# Fitting a nanobody to a DUF1801 protein

Our target is a DUF1801 domain-containing protein from Bacillota. The site we are looking at is mostly strands and loops, with aromatic side chains set among polar ones.

Here is the target: MKKNEQNVHTYIQSFPAHVQVKLQKLREIIKQCDPDVEEKIAWGVPTFYDHGYLLQIAAYQTYIGFYTNPEALQHFEKRLAPYKTNHKNTTHLPLDVDIDETLIKDMVTYCVQMNRKKSK

And here is our starting nanobody: DVQLVESGGGLVQPGGSLRLSCAASGRTSSIIIMGWFRQAPGKEREFIGAINVPDDSAYYALSEKGRFTISRDNSKNTLYLQMNSLRPEDTAVYYCAALALVSSGSSELATYWGQGTLVTVSS

Every structure and every change in binding you will meet is computed, not measured. Numbering runs sequentially along each chain, with no antibody scheme, and residues belong to the nanobody unless I call them the target's.

At the start, I33, F37, F47, A50, A97 and L99 surround target W43, while Y59 hydrogen-bonds to its backbone. In CDR3, L109 rests against target Y53 and E108 forms a salt bridge with target K118. We compare each mutant with the baseline, meaning the best design so far.

## 1. P54Y+A98F

We assess P54Y+A98F, and the predicted verdict is: inconsequential. In CDR2, P54 lies against target K88, and tyrosine extends that contact to target N86 and N89. Nearby, N52 gains hydrogen bonds to target N86 and T90. In CDR3, position 98 only grazes target W43 with either side chain. The added contacts bring no clear benefit, so we keep the starting design.

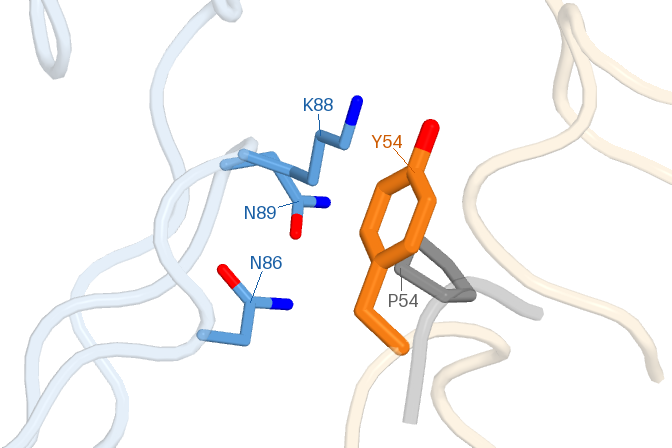
P54Y beside target N86, K88 and N89, with the old side chain gray, the new one orange and target residues blue. Here and below, any dashes link polar atoms that lie close in one sampled model; the text goes by what most predictions agree on, which may be fewer bonds.

## 2. N52F+S57E

The N52F+S57E change helps predicted binding greatly. Both swaps are in CDR2, where N52 only skims target Y67, N89 and T90, and S57 has no lasting partner. Now F52 packs against target Q56 and Y67, while E57 meets target Y60 and Y63 and hydrogen-bonds to the latter. The nanobody also shifts, bringing the backbones of I31 and V53 into hydrogen bonds with target K88 and N89, respectively, and D55 against target T90.

The larger side chains probably reach an aromatic surface that was underused, though we cannot divide the credit here. Both swaps enter the baseline.

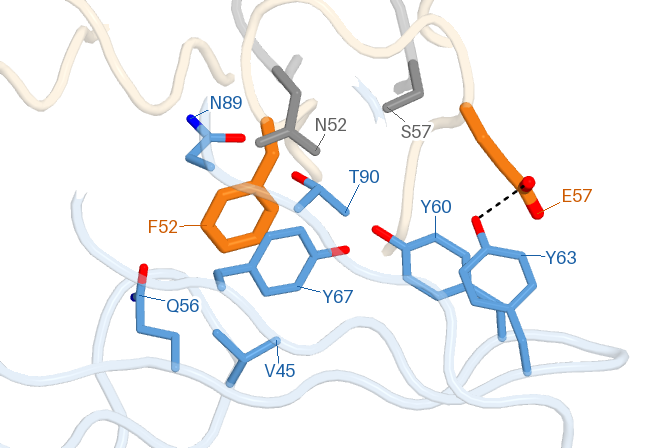
N52F+S57E with target residues including Q56, Y60, Y63 and Y67.

## 3. S107H

Honestly, the S107H mutant looks like a wash in the prediction. This CDR3 serine touches target G52 and hydrogen-bonds to the backbone of target H51 and Y53. Histidine instead hydrogen-bonds to target E71 and leans on target K118, while D55 slips off target T90. It seems an even trade, and the baseline stands.

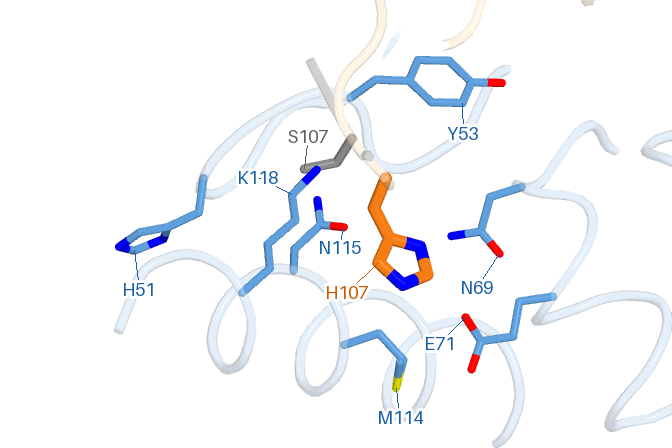
S107H with target residues including H51, Y53, E71 and K118.

## 4. G35Y+D55N

The G35Y+D55N variant shows sharply reduced predicted binding. In the baseline, G35 of CDR1 sits at the edge of target W43, and D55 of CDR2 hydrogen-bonds to target N86. The mutant cannot be placed reliably on the target, so we have no new contacts to read. Tyrosine may crowd the space for the tryptophan, but we cannot separate that from D55N.

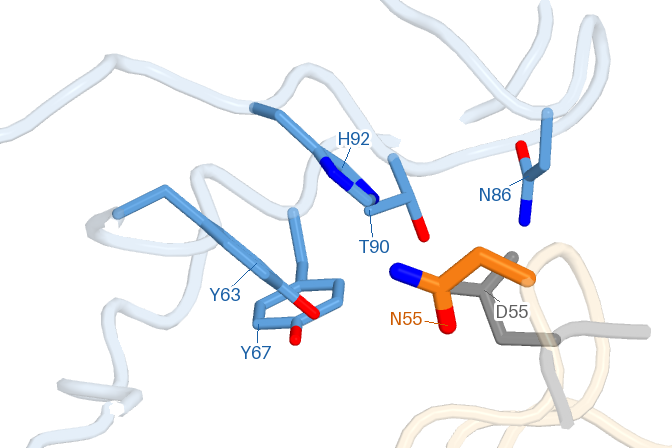
D55N, laid onto the baseline's pose, near target N86, T90 and H92.

## 5. A98Y

Following A98Y, modelled binding is essentially unaltered. Like alanine, tyrosine at this CDR3 position hardly reaches target W43. Elsewhere, D55 loses its packing against target N86 and T90 at no evident cost. There appears to be room for a ring at 98 but no reward for it, so alanine stays.

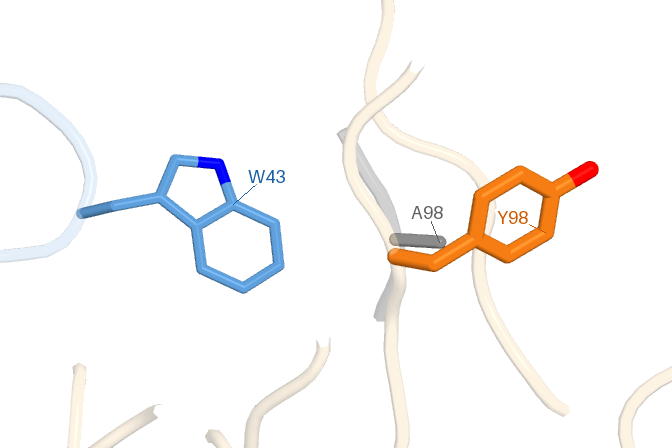
A98Y beside target W43.

## 6. I33W+G105Y

We assess I33W+G105Y, and the predicted verdict is: strongly detrimental. I33 in CDR1 normally presses against target W43, and the backbone of G105 in CDR3 hydrogen-bonds to target K118. With both enlarged, no dependable binding arrangement emerges. Tryptophan may overfill the pocket, or losing glycine may restrict the shape of CDR3.

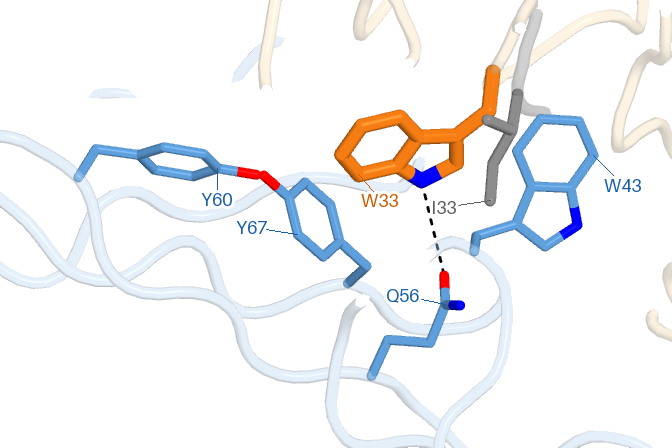
I33W with target W43, Q56, Y60 and Y67.

## 7. I32T+A98D

The I32T+A98D change badly hurts predicted binding. I32 in CDR1 only brushes target Y53 and N89, as A98 does target W43, yet the mutant's placement becomes uncertain. Direct contacts don't explain this. Both positions neighbour residues lining the pocket, so added polarity or charge might unsettle it.

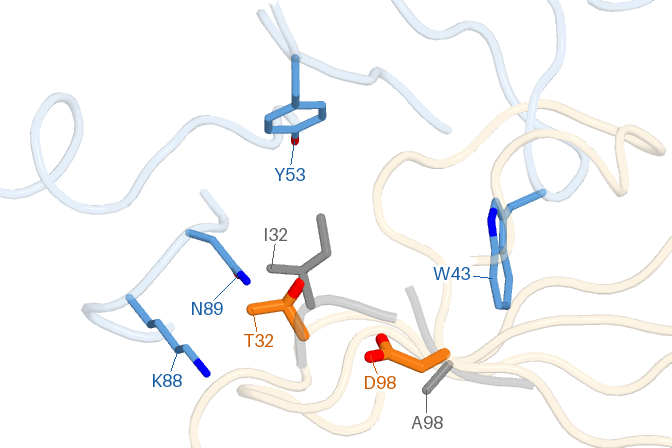
I32T+A98D, laid onto the baseline's pose, with target W43, Y53, K88 and N89.

## 8. D55Y+T111W

Honestly, the D55Y+T111W mutant looks like a big step backward in predicted binding. D55 hydrogen-bonds to target N86 and touches target T90, whereas tyrosine finds no stable partner. In CDR3, tryptophan at 111 packs against target W43, which threonine scarcely reaches. A50 also closes on target W43, and L101 on target P70. Perhaps the lost polar contact outweighs this packing, or the new bulk strains the fit.

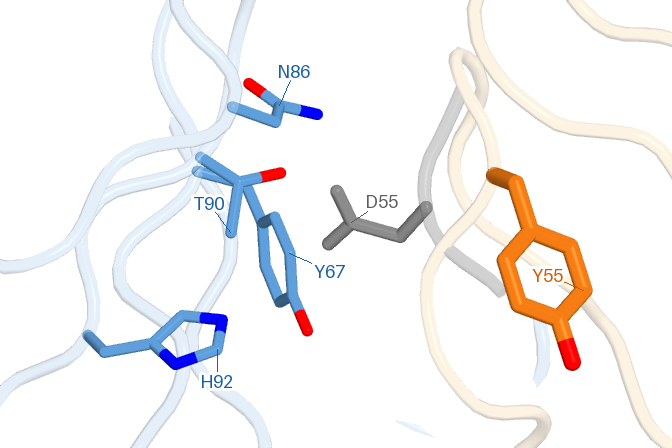
D55Y with target Y67, N86, T90 and H92.

## 9. F52K+L109I

The F52K+L109I variant shows reduced predicted binding. Lysine at 52 still lies along target Y67, but replaces the ring's packing against target Q56 with a hydrogen bond, and D55 loses target T90. In CDR3, isoleucine keeps leucine's contact with target Y53. That makes the lost ring the likelier cause, and suggests a hydrogen bond need not repay lost packing.

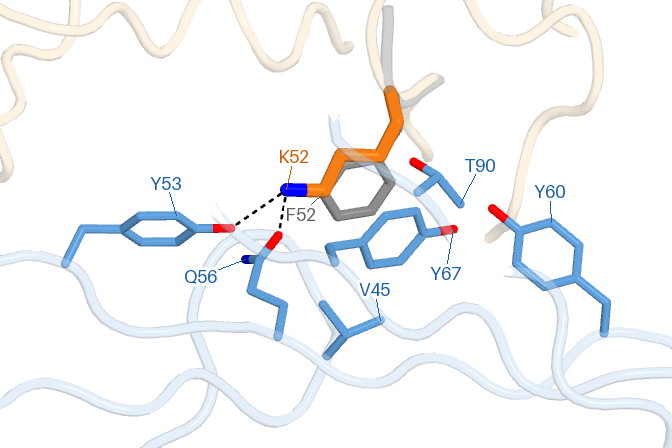
F52K with target residues including V45, Q56 and Y67.

## 10. A58T+E108D

Following A58T+E108D, computed binding is reduced. Position 58 in CDR2 stays on the fringe of target Y60. In this baseline, E108 of CDR3 no longer holds its starting salt bridge, and aspartate finds no partner either. The effect looks indirect: F52 loses target Q56, and framework L62 loses target S14.

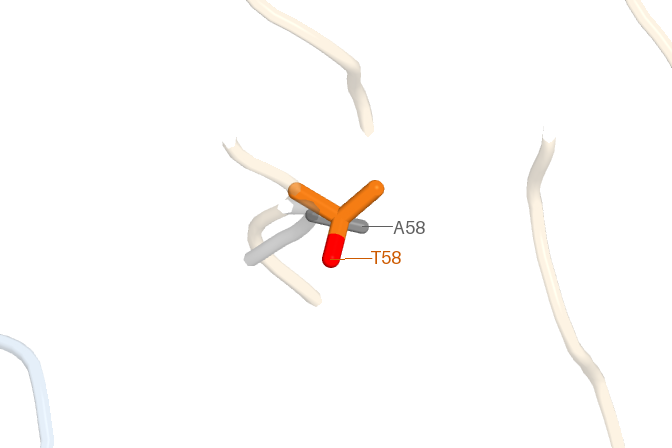
A58T, with no target residue close enough to draw.

## 11. G35R+F52V

We assess G35R+F52V, and the predicted verdict is: severely detrimental. We get no trustworthy complex to inspect. Arginine puts a long, charged chain where glycine borders target W43, and valine is probably too short to cover target Q56 and Y67 as F52 does. Either could be responsible. Our baseline remains N52F+S57E.

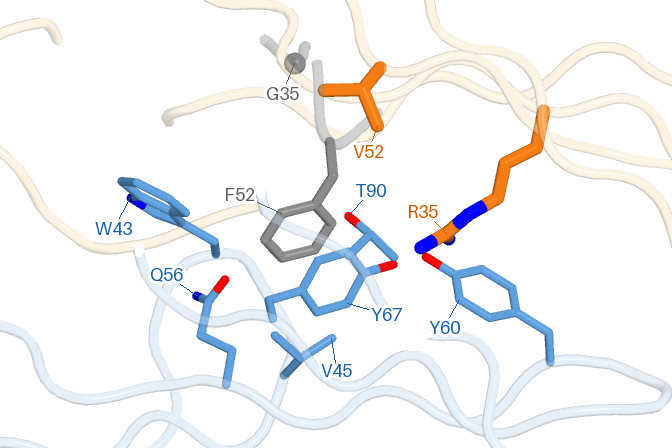
G35R+F52V with target residues including W43, Q56 and Y67.

## 12. V53E+D55E

The V53E+D55E change helps predicted binding. Within CDR2, position 55 leaves target N86 and T90 to pack against target Y60, Y63 and H92, with hydrogen bonds to target Y63, Y67 and H92. Glutamate's extra methylene plausibly brings its carboxylate within reach of those tyrosine hydroxyls and the histidine ring.

There are trades. Position 53 gives up its backbone hydrogen bond to target N89 and merely grazes target N86, while E57 lets go of target Y63 and P54 of target K88. In return, P54 gains target T90, Y59 gains target G44 and L101 gains target P70. We carry both swaps forward.

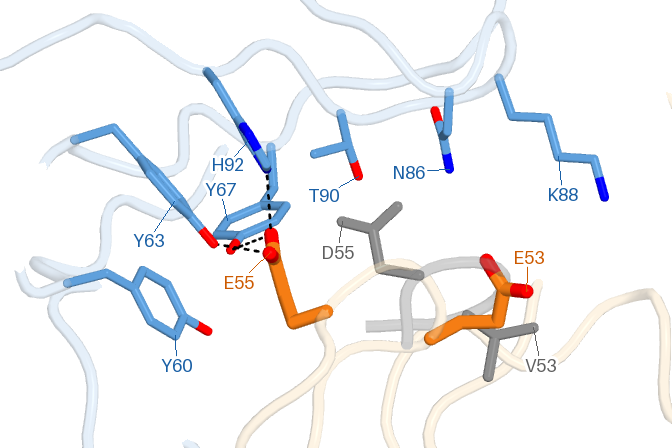
V53E+D55E with target residues including Y63, Y67, N86 and H92.

## 13. E55D

Honestly, the E55D mutant looks like a step backward in the prediction. Aspartate loses the hydrogen bonds to target Y63, Y67 and H92 and makes only glancing contacts. P54 also loses target T90, although Y59 picks up target Y60. This isolates position 55 from the previous pair: the charge is the same, so reach is the likely difference. E55 stays.

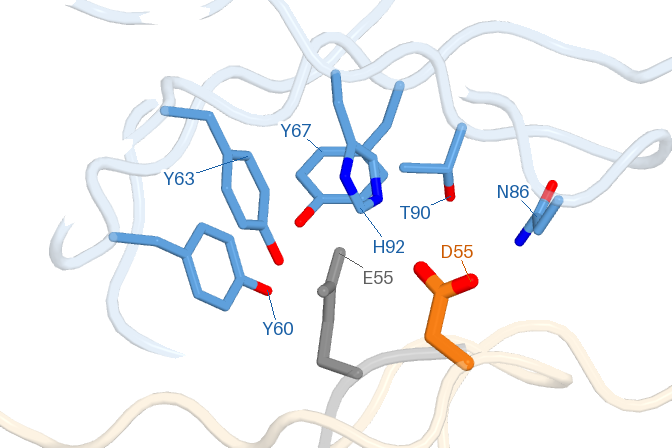
E55D with target residues including Y63, Y67, T90 and H92.

## 14. F52G

The F52G variant shows greatly reduced predicted binding. By now, this CDR2 ring covers target V45, Q56 and Y67, and glycine holds none of them. E55 also loses its packing against target Y60 and Y63, and P54 against target T90. New contacts from I33, A50 and Y59 don't compensate. This single swap suggests that F52 both fills space and steadies its loop.

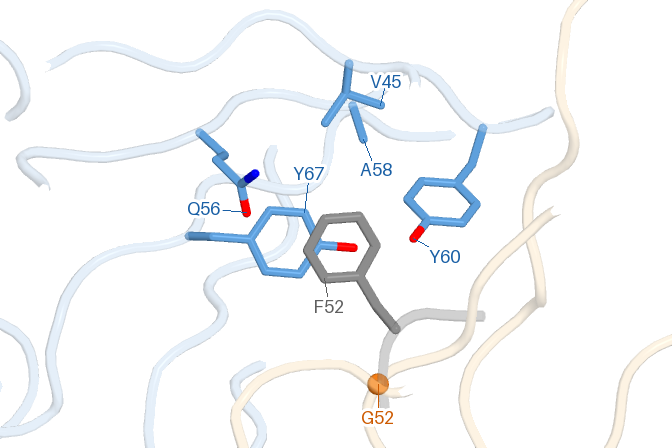
F52G with target V45, Q56, A58, Y60 and Y67.

## 15. L101W

Following L101W, predicted binding is enhanced. Leucine at this CDR3 position packs only against target P70. Tryptophan keeps that contact and adds target Y53 and N69. A broad, flat indole suits tyrosine and proline rings, so wider coverage probably explains the gain. W101 joins the baseline.

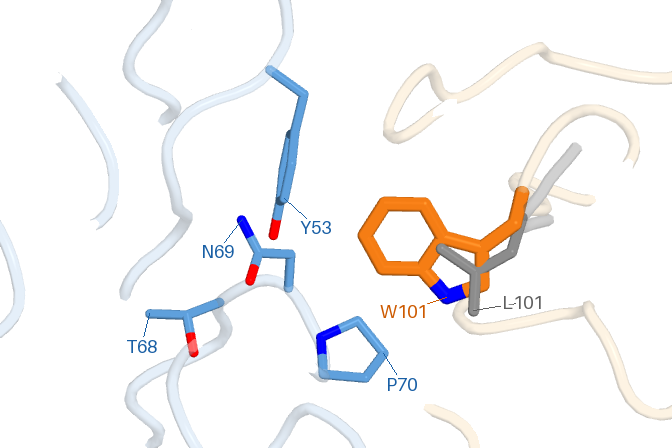
L101W with target Y53, T68, N69 and P70.

## 16. F52L+Y59G

We assess F52L+Y59G, and the predicted verdict is: highly detrimental. In CDR2, leucine keeps target V45 and Y67 but misses target Q56. Glycine at 59 loses both the hydrogen bond to the backbone of target W43 and the packing against target G44 and V45. The nanobody shifts, and although the I31 backbone gains a hydrogen bond to target K88, E55 parts from target Y60 and Y63. Y59G removes more direct contact, but both swaps may contribute.

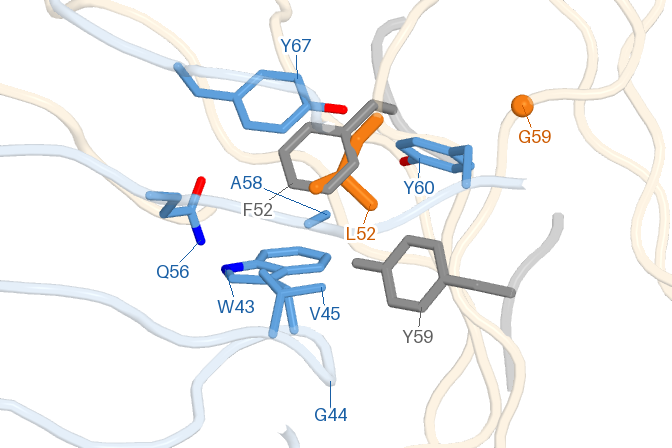
F52L+Y59G with target residues including W43, G44, V45 and Q56.

## 17. A50V

The A50V change hurts predicted binding severely. Alanine and valine at this CDR2 position both touch target W43. With valine, however, Y59 loses its hydrogen bond to that residue's backbone and picks up target Y11. My reading is that the pocket is snug enough for a branched side chain to disturb how the tryptophan sits. We keep alanine.

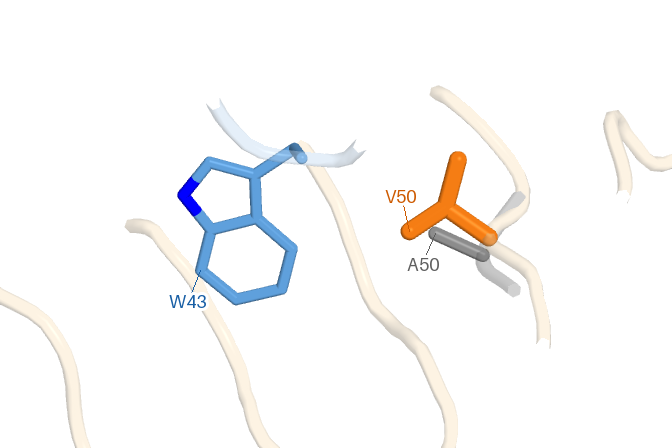
A50V beside target W43.

## 18. I33V+A98K

Honestly, the I33V+A98K mutant looks like a major step backward for predicted binding. Its position on the target is too uncertain to give us contacts. Valine trims a CDR1 side chain that lies against target W43, while lysine adds charge at the pocket's CDR3 edge. Position 98 tolerates phenylalanine and tyrosine, so charge is a likelier problem than size, though neither charged swap is tested alone.

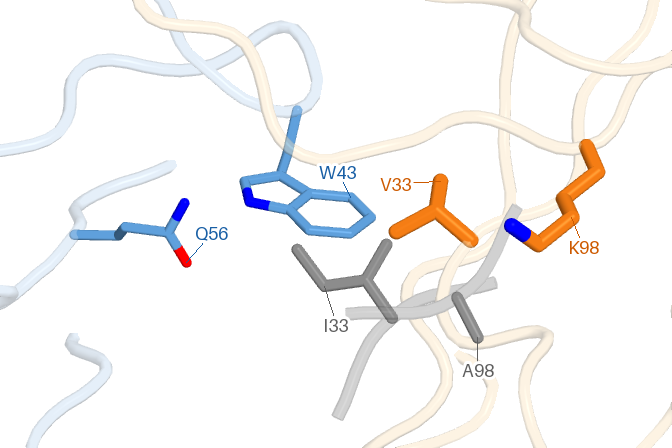
I33V+A98K with target W43 and Q56.

## What this target wants

The best design is mutant 15, which carries N52F+V53E+D55E+S57E+L101W. It ranks far above the start, and its interface is predicted with confidence.

Here is its sequence: DVQLVESGGGLVQPGGSLRLSCAASGRTSSIIIMGWFRQAPGKEREFIGAIFEPEDEAYYALSEKGRFTISRDNSKNTLYLQMNSLRPEDTAVYYCAALAWVSSGSSELATYWGQGTLVTVSS

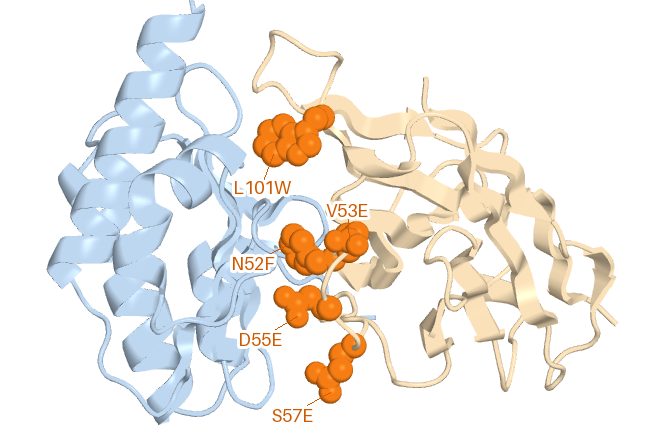
The whole final complex, with the target pale blue, the nanobody pale orange and side chains that differ from the start as orange spheres.

So what should you take away? First, the predictions favor a close-fitting, nonpolar pocket for target W43, built from I33, F37, F47, A50, A97 and L99, with Y59 hydrogen-bonding to the tryptophan's backbone. They favor keeping position 50 small, since even valine is costly there.

Second, they favor side chains that reach the surrounding aromatic surface. That means phenylalanine at 52 against target V45, Q56 and Y67, glutamate at 55 to hydrogen-bond with target Y63, Y67 and H92, and tryptophan at 101 across target Y53, N69 and P70.

Finally, the predictions argue against removing the ring at 52 or shortening the acid at 55. More tentatively, because the evidence comes from paired swaps, they argue against resizing I33, enlarging G35, stripping away Y59 or putting a charge at 98.